Engineer: The target is a carboxypeptidase regulatory-like domain-containing protein from Planctomycetota, possibly just one domain of it.

Its sequence: MRTLESLKMTKWNLIFGLSLGLLGCAPAQPTGDVIDTVPASGILTHKGAPIEFYQVLFFPKDSRPAMGVTDAEGRFTLGTNELGDGAVAGSHKVAVTWVGPPSTNPNEGMTEFTSPPPPKVKLDPKYSDPETSGLVLEVPESGSAELKVELP

The starting 86-residue minibinder: DPLEEFLRTPEFRNFARQFRRVADGDGDRRRELQILFRIMQRMYYAFQRWMRQHRRGRQRRSQQRRLQRVMFRMWQQYYFRRFRRR

Computed backbone of the complex, before any changes:
Amino acid sequence: MRTLESLKMTKWNLIFGLSLGLLGCAPAQPTGDVIDTVPASGILTHKGAPIEFYQVLFFPKDSRPAMGVTDAEGRFTLGTNELGDGAVAGSHKVAVTWVGPPSTNPNEGMTEFTSPPPPKVKLDPKYSDPETSGLVLEVPESGSAELKVELP
Amino acid sequence: DPLEEFLRTPEFRNFARQFRRVADGDGDRRRELQILFRIMQRMYYAFQRWMRQHRRGRQRRSQQRRLQRVMFRMWQQYYFRRFRRR
Repeated sequence: MRTLESLKMTKWNLIFGLSLGLLGCAPAQPTGDVIDTVPASGILTHKGAPIEFYQVLFFPKDSRPAMGVTDAEGRFTLGTNELGDGAVAGSHKVAVTWVGPPSTNPNEGMTEFTSPPPPKVKLDPKYSDPETSGLVLEVPESGSAELKVELP
Repeated sequence: DPLEEFLRTPEFRNFARQFRRVADGDGDRRRELQILFRIMQRMYYAFQRWMRQHRRGRQRRSQQRRLQRVMFRMWQQYYFRRFRRR
């Protein structure tokens, strides 16, 4: 049996997708909540070294945040509406949080959640909160593939 | 509709309950973010497994995008409530 919240979310997605083709005068219907983004990717380093499995969050002033997770080279690609679709242009406060590697056990999480393994590098706790990190980056209107999140 | 069916499963309800418990808590924000990301990551992989088990693999990518939009909304709501109140 479905909850009202689950039904609302499912209907919202379907309704937005179905109303695109009628008039051409309703440009917001296919993705109602879709925010215009530009390409936004880069690298996360700590003391010059790339760090893997960190969530990078980009908080703009007036819109919802973008998110990405770093790979073995410390590279991340931001998403706002979906994975990898970028970030709004403008100034962002940035936060960095350890999230760890994906679970290798496909059945893990059926009854309980476990914390990820601890990180190999311990970051200053201030970097996990956009209001304390001191990290501010500009995402240009043309986009960027060279955003540099540098943790001293 | 595969996503709608998954949202009715006990597995999804368990993920949603755990997400709400952590998001409504008064704990350390760094730990909360780590746990919430882990819950979302496991829900993502649980849906992938569910799609394979129910022989819906041909729809997997399109349905994953739909789930990801749901998940991004949940994250964004948490961030707006938690950080705007500070």

What is the site like?

Analyst: It combines target strands bearing Leu57, Phe59 and Met67 with loops around Pro65, Glu82 and Phe113. Structures and outcomes here are computed rather than measured, with each swap's effect inferred from the predicted interface. The best design so far serves as the parent.

Engineer: What happens to affinity when Q18N is introduced into the binder?

Analyst: Predicted affinity rises sharply, and this becomes the parent. The starting binder has no reliable placement, whereas Asn18, a shorter amide on helix 2, rests against target Phe113. It may fit that loop better.

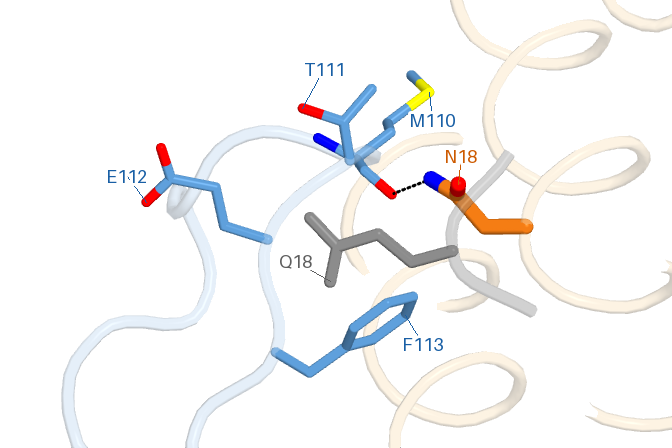
Q18N near target Met110 to Phe113, with the old side chain gray, the new one orange and target residues blue. Here and below, any dashes link polar atoms that lie close in one sampled model; the text goes by what most predictions agree on, which may be fewer bonds.

Engineer: Should I expect F72N to leave binding intact, or change it?

Analyst: Change it, for the worse, in the prediction. Phe72 on helix 4 nestles against target Met67 and Gly79 through Leu83. Asparagine hydrogen-bonds to that loop's backbone, but probably cannot replace the ring's broad packing.

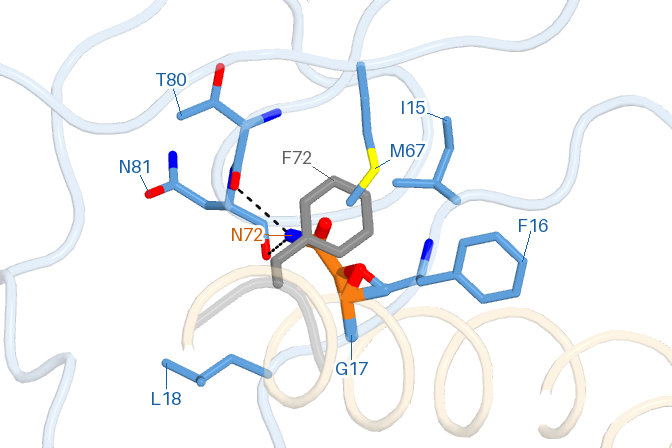
F72N with target Met67, Thr80 and Asn81.

Engineer: Does the E4R variant hold on more tightly?

Analyst: Seemingly not; its modelled grip stays similar, so the parent stands. Neither side chain at this helix 1 position keeps contact with the target, which may explain why reversing the charge matters little.

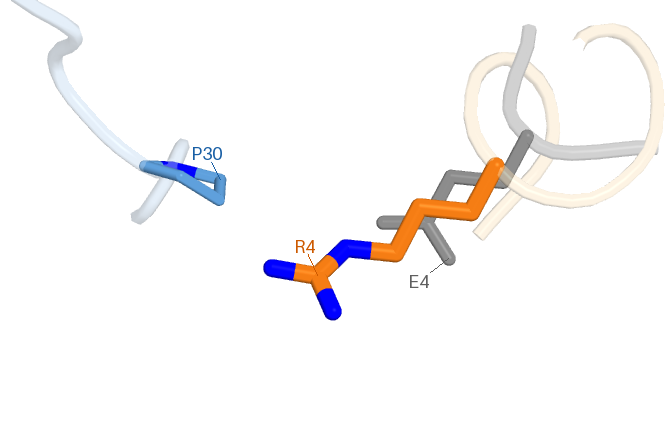
E4R with target Pro30.

Engineer: Say whether R42N hurts or helps binding.

Analyst: Neither, by prediction, so it is not kept. Arg42 on helix 3 forms a salt bridge with target Glu108 and contacts target Glu112 through Thr114. Asparagine bonds to that same Glu108's backbone, and new helix 2 contacts may compensate for the losses.

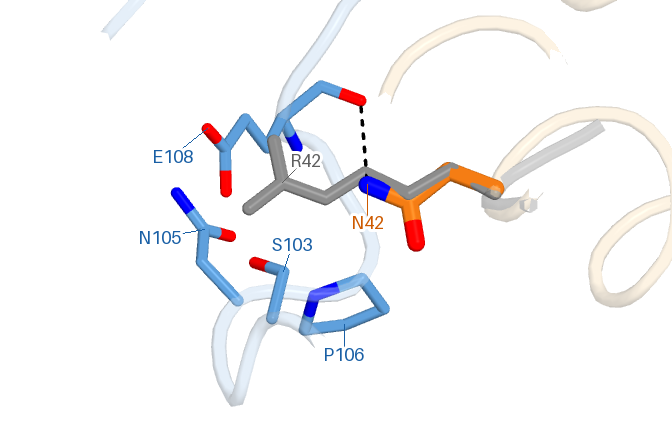
R42N near target Pro106 and Glu108, with the old binder overlaid on the new pose.

Engineer: Is binding lower or higher after R69D?

Analyst: Much lower, as modelled. Arg69 on helix 4 lies against target Val34 and forms a salt bridge with target Glu82. Aspartate puts a negative charge beside that glutamate, probably turning attraction into repulsion.

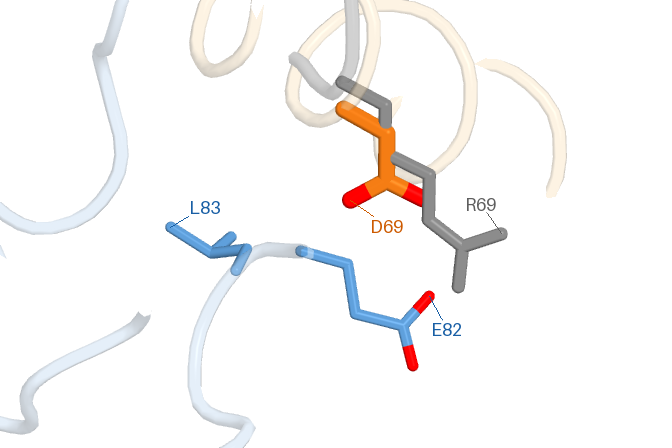
R69D near target Glu82 and Leu83, with the old binder overlaid on the new pose.

Engineer: What happens to affinity with Q48L?

Analyst: Computed affinity holds steady, and the parent stays. Neither residue at this helix 3 position consistently reaches the target, so the added hydrophobic surface apparently finds no partner.

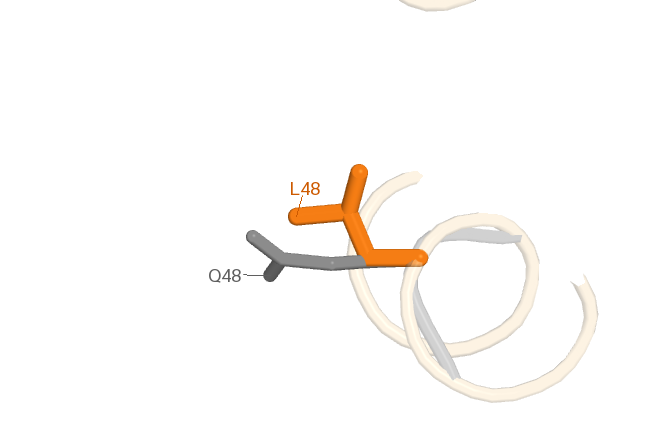
Q48L, with the old binder overlaid on the new pose and no target residue close enough to draw.

Engineer: Should I expect N14S, R30Q, F80L and R84Y together to leave binding intact?

Analyst: Yes, predicted binding is about the same, and none is kept. Binder Ser14 still grazes target Met110, Gln30 adds a hydrogen bond to its existing partner, target Ser128, and Leu80 still meets target Pro65. Binder position 84 remains unengaged.

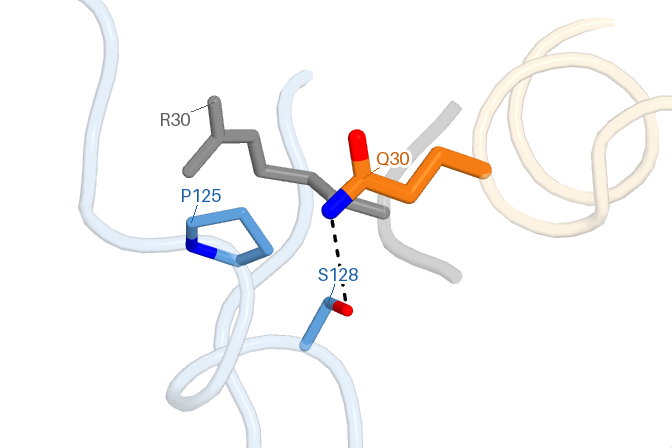
R30Q with target Pro125 and Ser128.

Engineer: Does the V70I variant hold on more tightly?

Analyst: Seemingly yes, in the prediction, and it becomes the parent. Val70 on helix 4 brushes target Thr31, while isoleucine has no stable contact, so local contacts don't explain the gain. The shifted pose may: binder Asn18 and Arg38 gain hydrogen bonds to the backbones of target Gly109 and Val99, respectively.

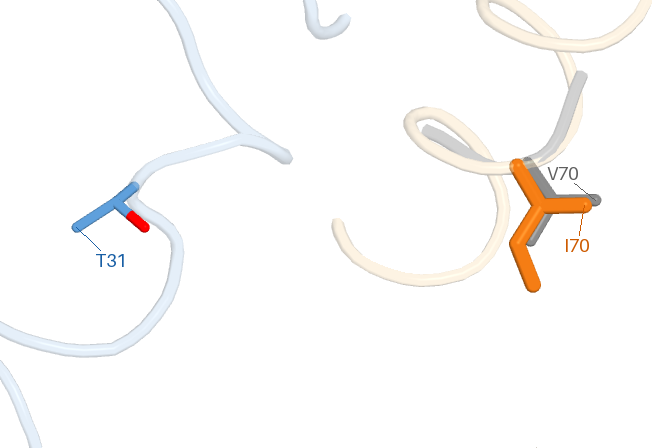
V70I with target Thr31.

Engineer: Say whether R65F with R84Q hurts or helps.

Analyst: It hurts predicted binding badly. Binder Arg65 lies against target Glu82, which the uncharged phenylalanine only skims. Binder Arg84 bonds to target Lys61's backbone, and glutamine loses that link. Either loss could be responsible.

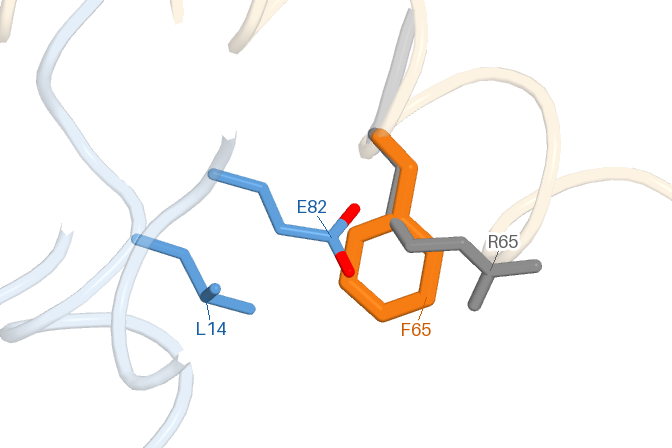
R65F near target Leu14 and Glu82, with the old binder overlaid on the new pose.

Engineer: Is binding lower or higher after R42Q and Y79L?

Analyst: Higher, as computed, and both enter the parent. Binder Gln42 gives up arginine's hydrogen bonds to the target backbone but stays against target Glu108. Binder Leu79 meets target Phe59 and Pro65 as tyrosine did, suiting that nonpolar patch. Binder Leu33 and Phe83 also gain packing, though neither swap can be credited alone.

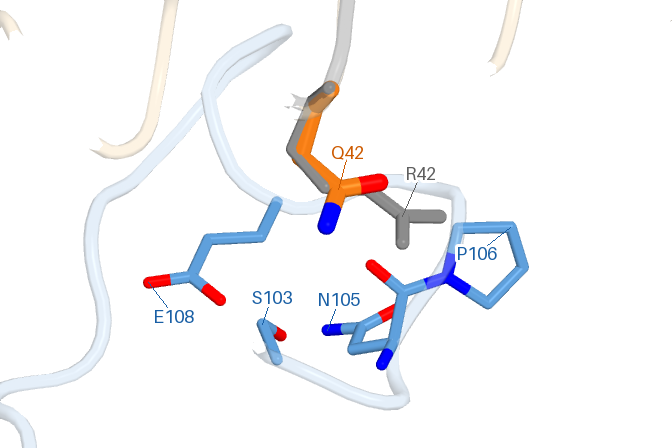
R42Q near target Asn105, Pro106 and Glu108, with the old binder overlaid on the new pose.

Engineer: What happens to affinity when I39T is introduced?

Analyst: Predicted affinity falls steeply. Ile39 on helix 3 sits against target Gly109, while the smaller, polar threonine meets target Phe113 instead. Helix 2 loses contacts with target Gly109 and Met110, suggesting that isoleucine helps seat this loop.

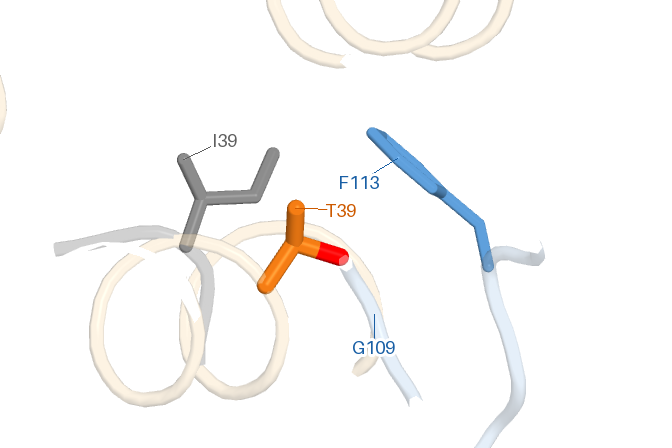
I39T with target Gly109 and Phe113.

Engineer: Should I expect E11A, R20Q, R49V and F80E to change binding?

Analyst: They leave modelled binding intact, and are not kept. Binder Ala11 loses target Met110, Val49 loses a faint touch on target Pro106, and position 20 stays out of contact. Binder Glu80 only grazes the loop where phenylalanine met target Arg64 and Pro65. These contacts seem dispensable, unless binder Tyr45's new packing against target Trp12 compensates.

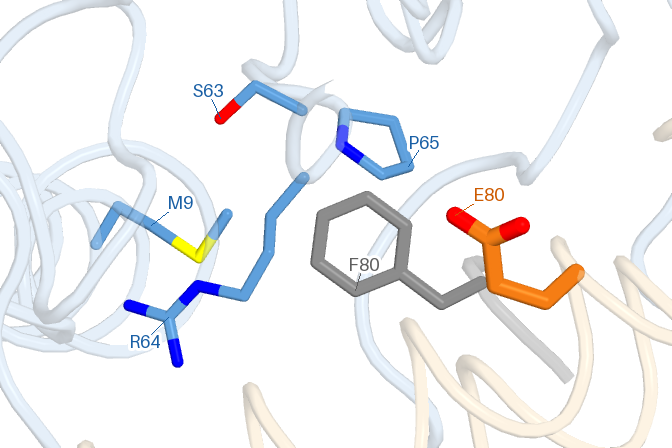
F80E with target Ser63, Arg64 and Pro65.

Engineer: Does the variant with A16L, Q41V, Q64E and W75N hold on more tightly?

Analyst: Seemingly yes; its predicted grip tightens, and all four join the parent. Their own contacts don't explain it. Binder positions 16 and 64 remain unengaged, Val41 touches target Pro102 less than glutamine did, and Asn75 trades tryptophan's packing against target Gln55 and Leu57 for a brush with target Met67. The shifted pose may help, adding a hydrogen bond from binder Arg38 to target Thr114 and packing from binder Arg30 and Arg49.

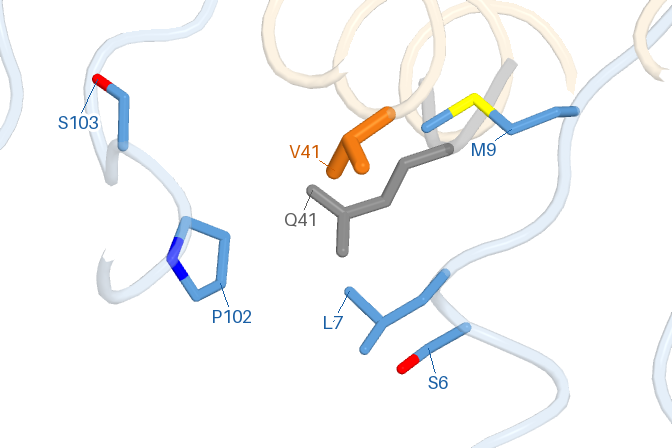
Q41V with target Pro102 and Ser103.

Engineer: Say whether R84F hurts or helps.

Analyst: Neither, in the prediction, so arginine stays. In the binder's tail, Arg84 leans on target Phe59 and bonds to the backbones of target Lys61 and Ser63. Phenylalanine replaces those bonds with packing against target Pro65, apparently an even trade.

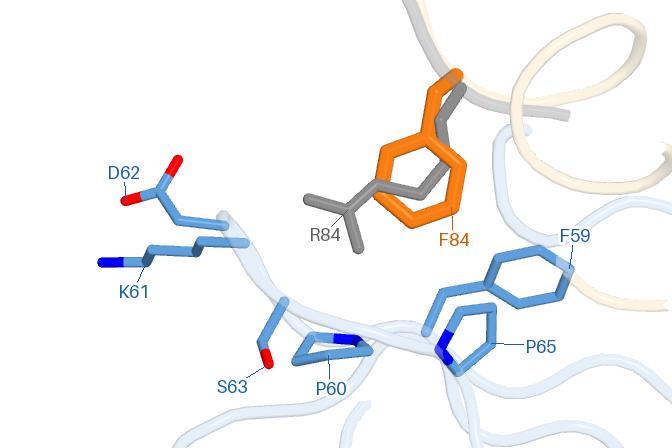
R84F with target Phe59, Lys61, Ser63 and Pro65.

Engineer: Is binding lower or higher after V41I?

Analyst: Neither; computed binding is essentially the same, and valine stays. Isoleucine reaches target Pro102 more fully, but that extra contact seems to add little.

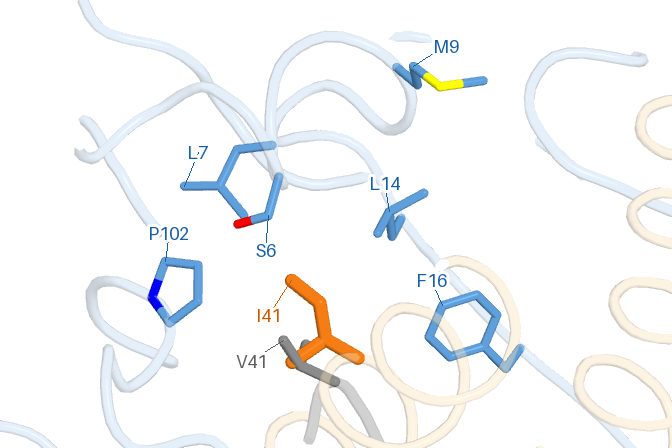
V41I with target Met9, Leu14 and Pro102.

Engineer: What happens to affinity with R20Q, Q42N, M71V and Q76D?

Analyst: Predicted affinity drops sharply. Binder Gln76 hydrogen-bonds to target Arg64 and the backbones of target Pro65 and Thr80; the shorter aspartate loses those bonds. Binder Asn42 switches its backbone bond from target Ser103 to Glu108, Gln20 newly reaches target Thr10 and Trp12, and binder position 71 stays unengaged. Q76D is a plausible cause, but is not isolated.

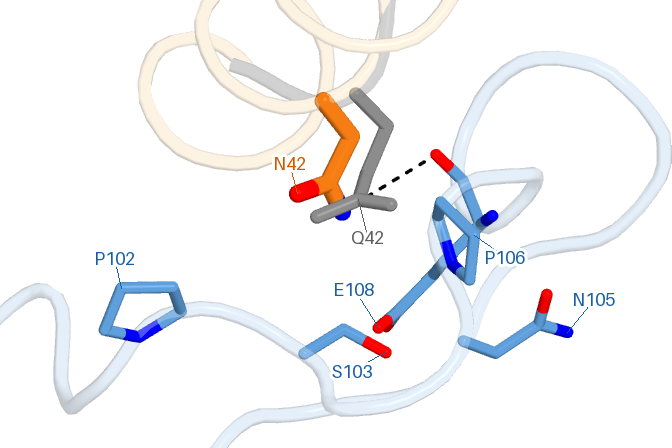
Q42N with target Ser103 and Glu108.

Engineer: Which design is best overall?

Analyst: The one carrying A16L, Q18N, Q41V, R42Q, Q64E, V70I, W75N and Y79L. Its interface is confidently modelled, and its predicted binding is far better than the start's.

Its sequence: DPLEEFLRTPEFRNFLRNFRRVADGDGDRRRELQILFRIMVQMYYAFQRWMRQHRRGRQRRSQERRLQRIMFRMNQQYLFRRFRRR

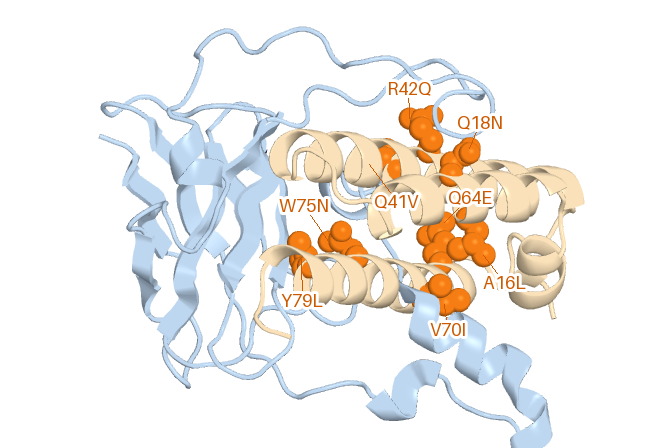
The final complex, with the target pale blue, the binder pale orange and side chains that differ from the start as orange spheres.

Engineer: What does this target want from a binder?

Analyst: Judging by single swaps, the predictions favor a short amide at binder position 18 and a hydrophobic side chain at 39 for the target's Gly109 to Phe113 loop. On helix 4, they favor a positive charge at 69 facing target Glu82, isoleucine at 70, and an aromatic ring at 72 against target Met67 and the neighboring loop.

Grouped swaps give less certain support to binder Gln42, Arg65, hydrogen-bonding Gln76 and nonpolar Leu79. Binder positions 4, 48, 80 and 84 look more tolerant. The predictions argue against an acid beside target Glu82, small polar residues at binder positions 39 and 72, and possibly aspartate at 76.